The binder, a nanobody, covers a surface of a succinyltransferase-like protein from Pseudomonadota that is made up of several neighboring loops and an adjoining helical stretch. This surface mixes glycines, prolines and aliphatic residues with asparagines and charged side chains. All the structures and binding outcomes here come from a predictive model, and none has been measured.

Target sequence: MRFISAFKNKIAITCKNMRGRNNVRSTHVSTKAIGASIGIETLYETHVDSESRIGSYTYIGEHTNITKSNIGRFCSIANNVSIGQGEHVLDHISTSSIFYKTPWKTLTQHDCNIESDVWIGVDAVILRGVNVGFGAVIAANAVVTKDVPPFAIVGGVPARLIRYRFSADDQNLILASRWWEHEHHEAKSIIQQLEVNISRSKQ

Starting nanobody: EVQLVESGGGVVQPGGSLRLSCVASRIDVSRRSMAWYRQTPGNQRDWLATILIFGQKVYADSVKGRFTVSRDNAKNTVYLQMNSLRPEDTALYYCRDGFGFYWGQGTLVTVSS

This is the structural model for those sequences.
Amino acid sequence: MRFISAFKNKIAITCKNMRGRNNVRSTHVSTKAIGASIGIETLYETHVDSESRIGSYTYIGEHTNITKSNIGRFCSIANNVSIGQGEHVLDHISTSSIFYKTPWKTLTQHDCNIESDVWIGVDAVILRGVNVGFGAVIAANAVVTKDVPPFAIVGGVPARLIRYRFSADDQNLILASRWWEHEHHEAKSIIQQLEVNISRSKQ
Amino acid sequence: EVQLVESGGGVVQPGGSLRLSCVASRIDVSRRSMAWYRQTPGNQRDWLATILIFGQKVYADSVKGRFTVSRDNAKNTVYLQMNSLRPEDTALYYCRDGFGFYWGQGTLVTVSS
């Protein structure tokens, strides 16, 4: 039975790779999570469940675990990252999920969202219920326990703000361009134009 | 399953106003970006407005100053307030989640005298 199921999943991933020009190398990535996205790359032994979604042009390293989470476009997620793992209830007498009526629903009741163009360093942990804003950077080994604003660089345990990548004005210009909502070639052209505009305004 | 349901479309005269609603189920509009698009026959869907997760609002030049995007978190609803409507605003209007995974079915707006 597992041989037939594993074989069917391998075929389904191969079809997604051909249709979307994806390079999904792990058999533990749900095809529902890939959906209609294109240009996705994952390395081996990465797990993405069927209630997760992965945006186009996102890279995910090896041994990363993503549970019931939305991942935007053009993200770079390194090796050994944990995103949106189950969260136990603290105000019951016991923290054990064996006592939950609906363990999966209880453990994953809050959303976990990684916006587009986010870079997550190796060994980072993103807790359930966290939103990571557009273009944010999560340093290696960080434990993210709270929402991360757009373009913020955060690090540590618990993660704290290190700095922003851009001034508020430049952040607004980049967000207004919506470059990440385009296909790769158009996105590249928009980014090149933004680089000119931002460089010129600093001179 | 995630559903986005638009409503509020209809027939209106030039210069009139309409308020579109997008009710979401199984996603929390307060914790993700949400967007409005429109489509005329034979054309691609055009982006109109986005409300970002931290409250910033961004508009296409063609609607800036006339359209306002907002949300009501208690109702899990995103709105598009359309003022000073023109015949060229006639289109099928769609709600989309900010990740781009889910579309609504659309609501038709017709602007004619």
């Amino acid at each position: 039975m597992r041989f037939i199921s594993a074989f069917k999943n391998k075929i389904a991933i191969t079809c997604k790779n051909m249709r979307g020009r994806n390079n999904v190398r792990s058999t533990h990535v749900s095809t529902k999570a890939i959906g209609a996205s294109i240009g996705i790359e994952t390395l081996y032994e990465t797990h993405v469940d069927s209630e997760s979604r992965i945006g186009s042009y996102t890279y995910i390293g090896e041994h990363t675990n993503i549970t019931k989470s939305n991942i935007g476009r053009f993200c770079s997620i390194a090796n050994n990252v944990s995103i949106g793992q189950g969260e136990h209830v603290l105000d019951h007498i016991s923290t054990s999920s064996i006592f939950y009526k609906t363990p999966w629903k209880t453990l994953t009741q809050h959303d976990c969202n990684i916006e587009s163009d986010v870079w997550i360093g190796v060994d980072a942990v993103i807790l359930r219920g966290v939103n990571v804003g557009f273009g944010a950077v999560i340093a290696a080994n960080a434990v993210v326990t709270k929402d991360v604003p757009p373009f913020a660089i955060v690090g540590g345990v618990p993660a704290r703000l290190i700095r922003y990548r851009f001034s508020a004005d430049d952040q607004n210009l980049i967000l207004a361009s919506r470059w990440w909502e385009h296909e790769h070639h158009e996105a590249k052209s928009i980014i090149q134009q933004l680089e000119v505009n931002i460089s010129r305004s600093k001179q | 399953e995630v559903q986005l349901v638009e409503s509020g479309g209809g027939v209106v005269q030039p210069g009139g106003s309409l308020r579109l609603s997008c009710v979401a189920s199984r996603i929390d509009v307060s914790r993700r970006s949400m967007a409005w698009y429109r489509q005329t026959p034979g054309n691609q869907r055009d982006w109109l407005a986005t409300i970002l997760i931290f409250g910033q609002k961004v508009y296409a030049d063609s609607v800036k100053g006339r359209f306002t995007v907002s949300r009501d978190n208690a109702k899990n609803t995103v709105y598009l307030q359309m003022n000073s409507l023109r015949p060229e605003d006639t289109a099928l209007y769609y709600c989309r989640d900010g990740f781009g995974f889910y579309w609504g079915q659309g609501t038709l707006v017709t602007v004619s005298s």

Numbering runs sequentially along each chain and follows no antibody scheme. Mutations are always in the binder, and each variant is built on and compared with the running best, initially the starting nanobody.

## Variant 1: R31I/F101R

Binder R31, in CDR1, forms a salt bridge with target D147 and hydrogen bonds involving the backbone with target N113, G129 and N131. Binder F101, in CDR3, rests against target R53, I54 and G55.

The pair is predicted to be strongly deleterious. The model cannot place this binder reliably, so there are no new contacts to interpret. Isoleucine cannot form a salt bridge, and an arginine near target R53 could be repelled, but either change might be responsible.

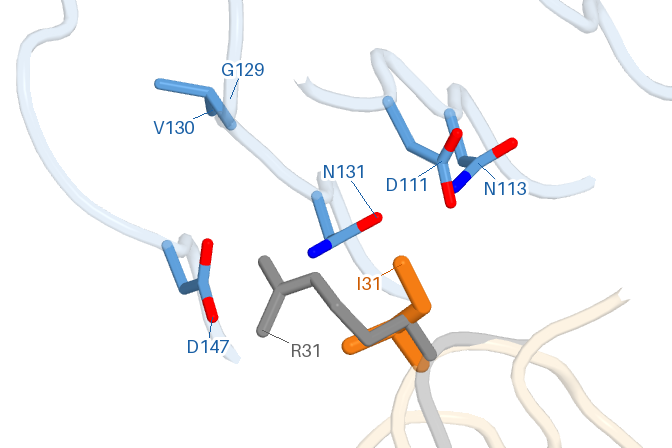
Position 31 in R31I, near target N113, G129, N131 and D147, with the old side chain gray, the new one orange and target residues blue. The close-ups each come from a single predicted structure, whose polar contacts are dashed; the text counts only contacts that most of the models share.

## Variant 2: D28M/S33N

Both positions are in CDR1, where binder D28 grazes target D111 and binder S33 grazes target E115.

The prediction is neutral, and the running best stays. The methionine and asparagine make equally faint contacts, which suggests that neither position contributes much here.

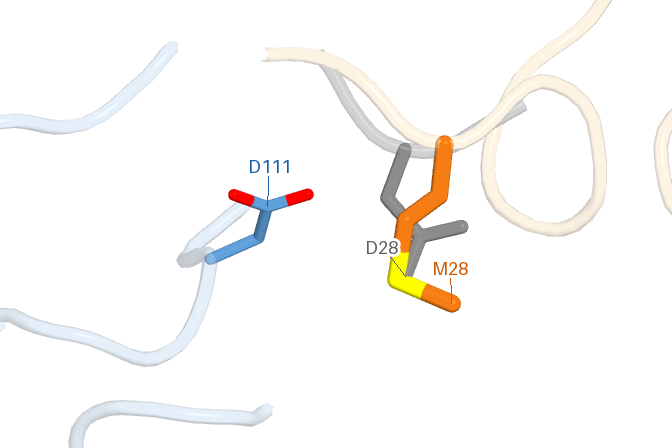
The D28M mutation beside target D111.

## Variant 3: D28R/F99A

Binder D28 is marginal to target D111, whereas F99, in CDR3, lies against target N70, I71 and G72 on one loop and N113, I114 and E115 on another.

This variant ranks lower. Neither new residue holds a contact, although binder R32 gains a salt bridge with target D111 and binder S33 a hydrogen bond to target E115. The likely cost is the missing phenyl ring, since alanine is too short to span the two loops.

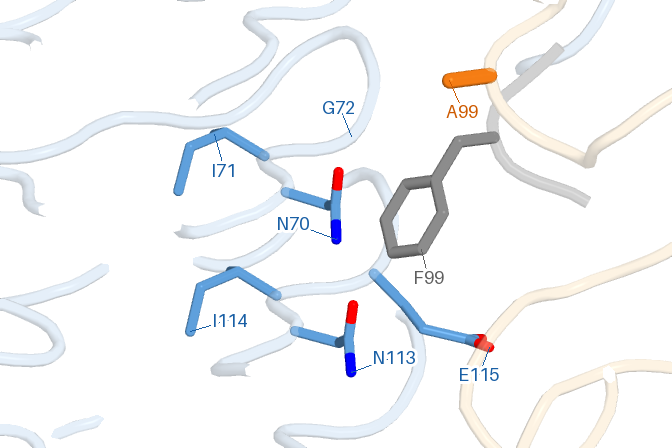
F99A among target N70 to G72 and N113 to E115.

## Variant 4: R31N/F99S

These mutations replace the binder arginine that pairs with target D147 and the phenylalanine between the target loops bearing N70 and N113.

The calculation disfavors the combination. Binder N31 hydrogen bonds to target D111 and N113 but no longer engages G129, N131 or D147. Binder S99 has no lasting contact, and binder R32 again pairs with target D111. The new polar contacts apparently cannot make up for the two larger side chains.

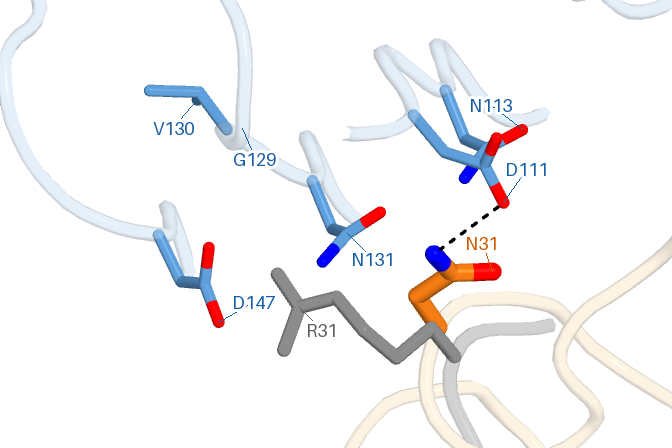
R31N with target D111, N113, G129, N131 and D147.

## Variant 5: I53N

Binder I53, in CDR2, sits against target N131.

The mutation is predicted to improve binding and becomes the running best. Binder N53 lies against target E115 and hydrogen bonds to it, while binder F54 gains contact with target G133. The bond may help, but so may simply removing a branched hydrophobic side chain from this polar spot.

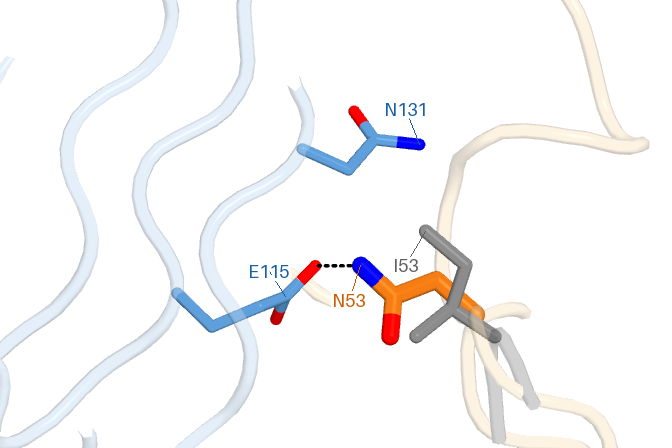
I53N with target E115 and N131.

## Variant 6: R96Q/F101Y

In the running best, CDR3 residue R96 forms a salt bridge with target E181, and binder F101 covers target R53 to G55.

The pair is predicted to destabilize the complex. Binder Q96 loses touch with the target. Binder Y101 stays against target R53 and hydrogen bonds to the backbone of target G55 and I71. The lost charge pair could explain the result, as could a hydroxyl that shifts the ring away from target I54.

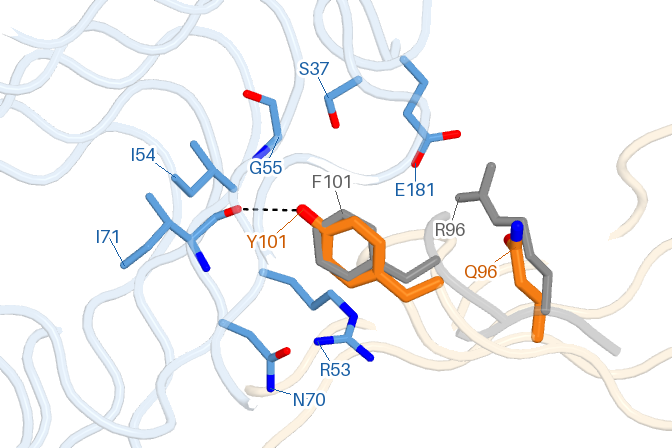
F101Y and R96Q with target R53, I54, G55, I71 and E181.

## Variant 7: L52D/F99W

Binder L52, in CDR2, leans on target L175, and binder F99 spans target N70 to G72 and N113 to E115.

The variant ranks far lower. Binder D52 only brushes target P150. Binder W99 keeps most of the old contacts and hydrogen bonds to the backbone of target I114, but loses target I71. Nearby polar contacts rearrange, with binder N53 releasing target E115. The indole may be too bulky for this site, though the leucine is removed at the same time.

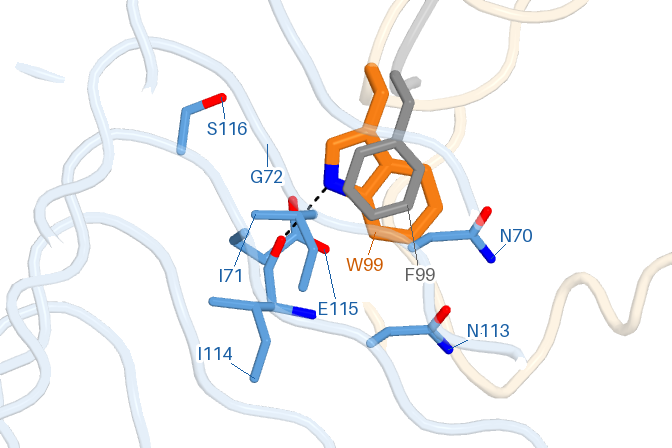
F99W with target N70 to G72 and N113 to S116.

## Variant 8: R32W/Q56R

Binder R32, in CDR1, has only glancing contact with target N70 and N113, as does Q56, in CDR2, with target L175.

Together the mutations are predicted to be beneficial, and both enter the running best. Binder W32 settles against target N70 and hydrogen bonds to D111, while binder R56 hydrogen bonds to Q171 and N172 on the target helix. Binder S33 and Y37 gain hydrogen bonds to target E115 and E181, respectively, and binder L52 loosens from target L175. Two lightly used positions now engage the target, which probably explains the gain, though their shares are unknown.

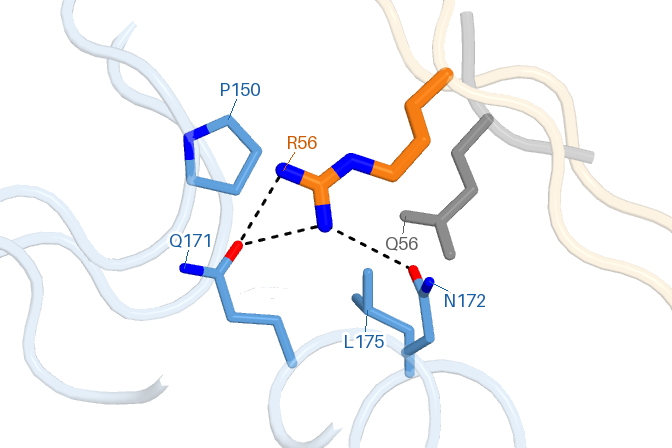
Q56R with target P150, Q171, N172 and L175.

## Variant 9: R31Y/F101Q

Binder R31 still links target N113, G129, N131 and D147, and binder F101 still lies over target R53 to G55.

The pair is predicted to impair binding severely. Binder Y31 keeps only a contact with target N131, and binder Q101 trades its old partners for a hydrogen bond to target S37. Binder F99 also slips off target N113 and I114. Bulk alone seems a poor substitute for arginine's charge and hydrogen bonds, but losing the ring at 101 may matter too.

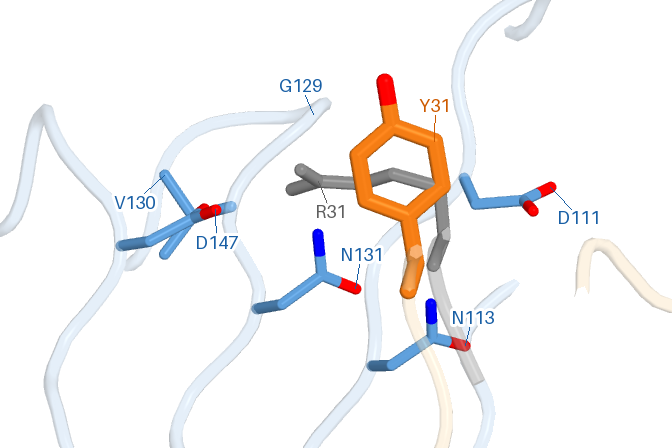
R31Y with target N113, G129, N131 and D147.

## Variant 10: L52G/F54W

Binder L52 now just skims target P150 and L175. Its CDR2 neighbor F54 lies along target D147, V148, P149 and P150.

The ranking is essentially unchanged, so neither mutation is kept. Binder G52 makes no steady contact, and W54 covers the same stretch as the phenylalanine. The leucine appears dispensable in this background, and the proline-rich patch seems to accept either ring.

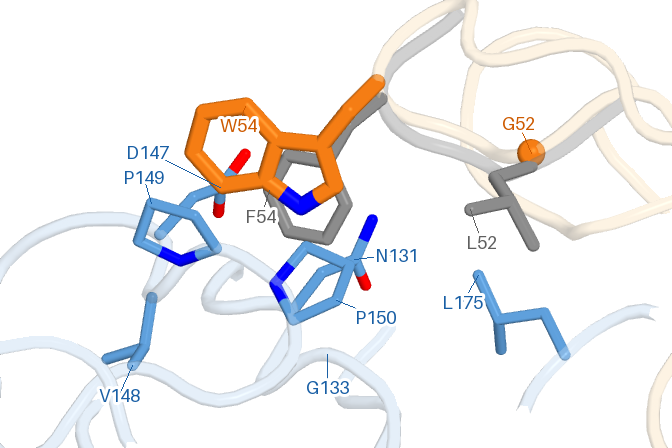
F54W and L52G with target D147 to P150 and L175.

## Variant 11: L52D/N53A

Binder L52 is on the fringe of target P150 and L175, and binder N53 hydrogen bonds to target E115.

The calculation favors this pair, which joins the running best. Binder D52 lightly touches target P150, and binder A53 does the same with target N131. The contacts do not explain the gain, though the asparagine's hydrogen bond is evidently dispensable. L52D also appears in variant 7, which points toward F99W as the problem there, with the caveat that the backgrounds differ.

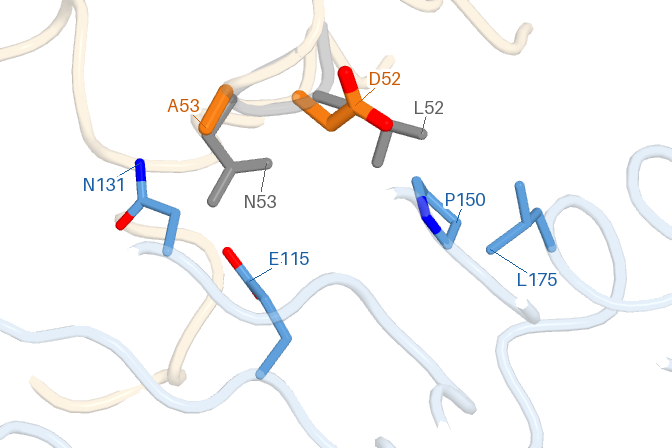
N53A and L52D with target E115, N131, P150 and L175.

## Variant 12: T50S

Binder T50, in CDR2, hydrogen bonds to target R178.

The change is predicted to be neutral and is not carried forward. Serine makes the same bond, so threonine's extra methyl group probably adds little.

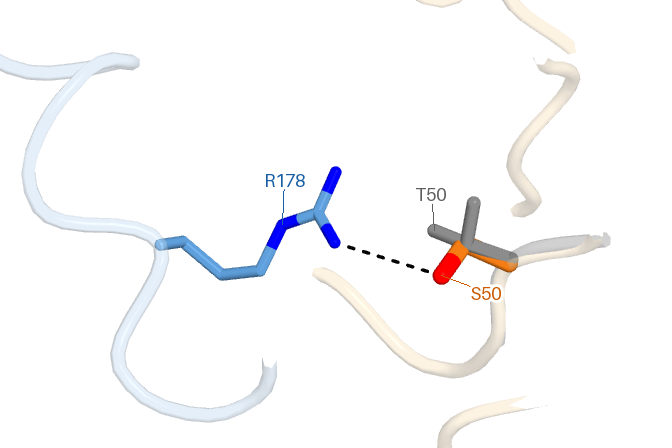
T50S next to target R178.

## Variant 13: F101D/Y102K

Binder F101 rests on target R53 to G55, and the adjacent Y102 hydrogen bonds to target R53.

This variant is predicted to be deleterious. Neither new residue keeps a contact, even though aspartate could in principle pair with target R53. Binder W32 gains contact with target N113 to E115, but binder R31 loses its salt bridge with target D147. Removing both rings seems to unsettle contacts well beyond CDR3.

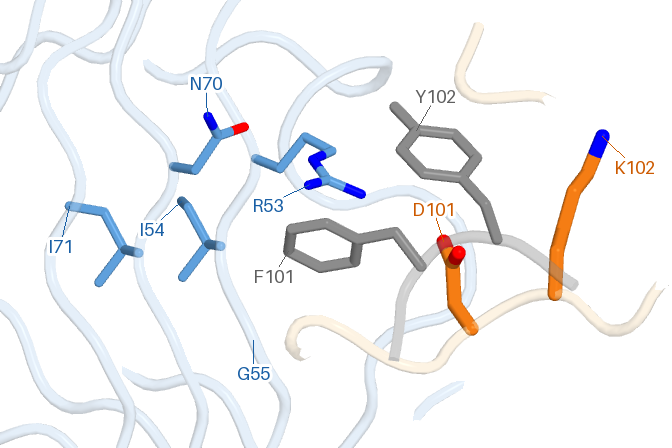
F101D and Y102K with target R53, I54, G55, N70 and I71.

## Variant 14: S33N/A53Y

Binder S33 hydrogen bonds to target E115, while binder A53 hardly reaches target N131.

The variant ranks level with the running best, which stays. Binder N33 loses the bond. Binder Y53 lies against target N131, G133 and D147 and hydrogen bonds to the backbone of N131, G133 and V148. Binder F54, however, gives up target N131 and G133, so the tyrosine may largely be taking over surface that was already covered.

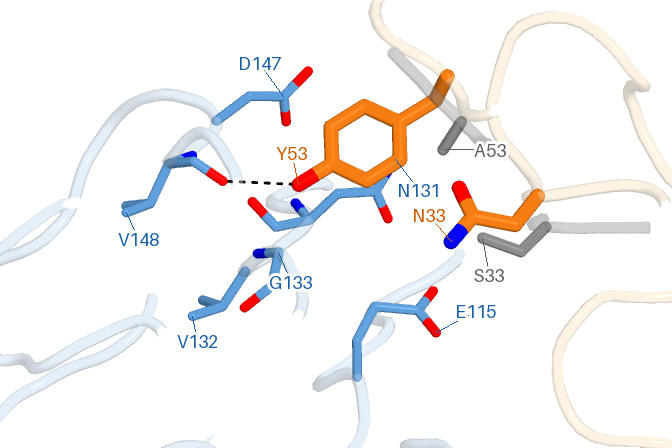
A53Y and S33N with target E115, N131, G133, D147 and V148.

## Variant 15: S30G/K57L

Neither binder S30, in CDR1, nor K57, in CDR2, has a steady contact with the target.

The calculation shows no real preference, and both mutations are dropped. The replacements also stay clear of the target, as fits positions outside the interface. Binder R56 loses its hydrogen bond to target N172 without apparent cost.

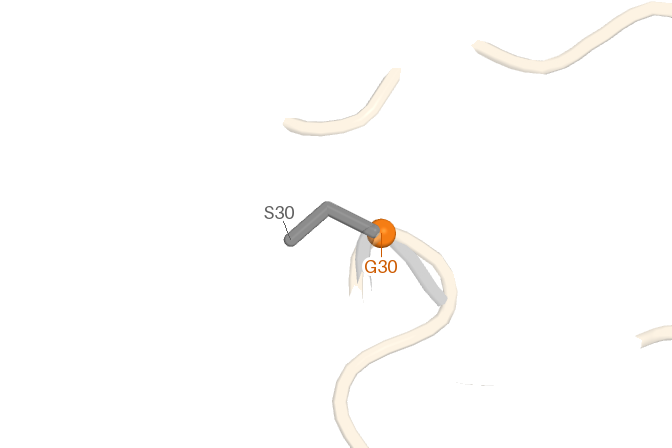
S30G, with no target residue near enough to be drawn.

## Variant 16: Y102W

Binder Y102 hydrogen bonds to target R53.

Predicted binding is about the same, and the tyrosine stays. Binder W102 lies against target R53 instead, while binder F101 loses contact with target G55. Aromatic rings often sit well against arginine, so one interaction may be standing in for the other.

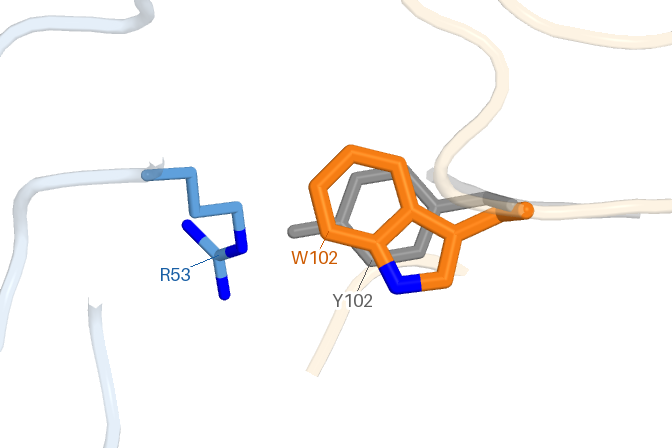
Y102W beside target R53.

## Variant 17: R31A/V58Y

Binder R31 holds its salt bridge with target D147 and its bonds to target N113, G129 and N131. Binder V58, in CDR2, nestles against L175 and A176 on the target helix.

The pair is strongly disfavored by the calculation. Binder A31 retains only the backbone hydrogen bond to target N113. Binder Y58 touches target L175 but not A176, and binder R56 loses target N172 and L175. Losing the arginine is the likelier cause, given variants 1, 4 and 9, but the tyrosine may also crowd the helix.

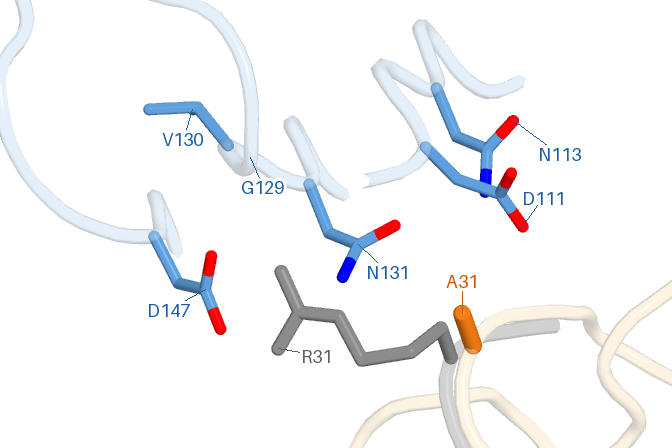
R31A with target N113, G129, N131 and D147.

## Variant 18: D28H

Binder D28 sits at the rim of the interface, just within reach of target D111.

The predicted effect is neutral, leaving the running best in place. Histidine's contact is equally slight, so this position probably has little to grip.

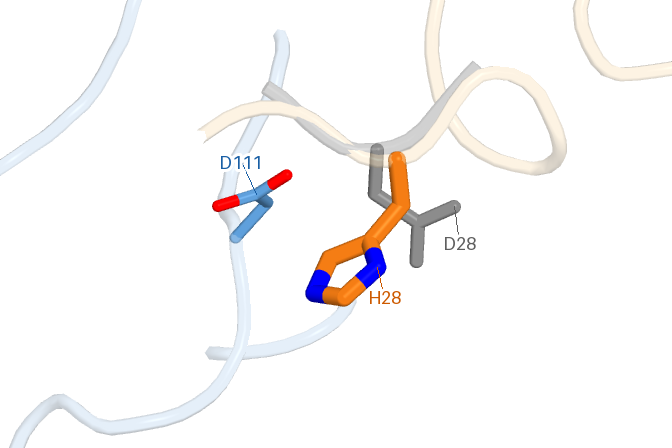
D28H near target D111.

## What the predictions favor

The overall best is variant 11, which carries R32W/L52D/N53A/Q56R, with position 53 having gone from isoleucine through asparagine to alanine. It ranks far higher than the starting nanobody, and its modelled interface is confident.

Final nanobody: EVQLVESGGGVVQPGGSLRLSCVASRIDVSRWSMAWYRQTPGNQRDWLATIDAFGRKVYADSVKGRFTVSRDNAKNTVYLQMNSLRPEDTALYYCRDGFGFYWGQGTLVTVSS

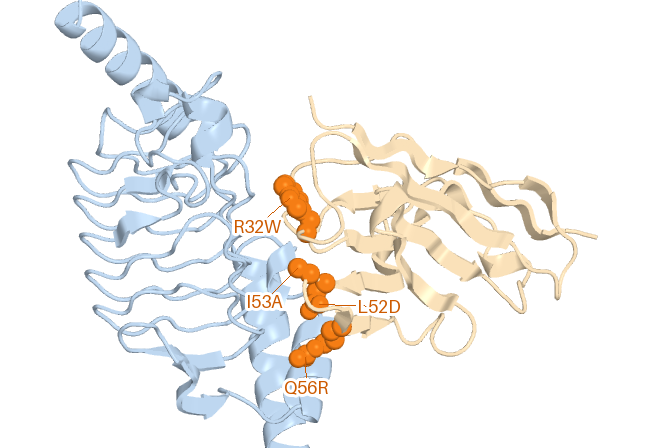
The final complex, with the target pale blue, the binder pale orange and side chains that differ from the start shown as orange spheres.

The predictions favor arginine at binder position 31, reaching target D147 and the backbone of G129. They also favor phenylalanine at 99, between the target's N70 and N113 loops, and at 101, over target R53 to G55. Every variant that replaces one of these ranks lower, although each includes a second mutation, so their importance is inferred from the recurring pattern.

Around this core, the calculation favors binder W32 against target N70 together with binder R56 at target Q171 and N172. Either aromatic tested serves at binder 54, along target D147 to P150, and at 102, beside target R53. Serine or threonine at binder 50 reaches target R178. Binder Y37, W47 and V58 complete the contact with target L175, A176, R178 and E181, though none is tested alone.

Binder positions 28, 30, 33 and 57 appear tolerant, as does 52 in the later designs, and 53 needs no particular contact. The changes to avoid, on these predictions, are removing the charge at 31, shrinking or enlarging the ring at 99, putting polar or charged residues at 101 and, less certainly, losing the arginine at 96. Extra hydrogen bonds do not by themselves make a variant rank higher, particularly when they displace existing contacts.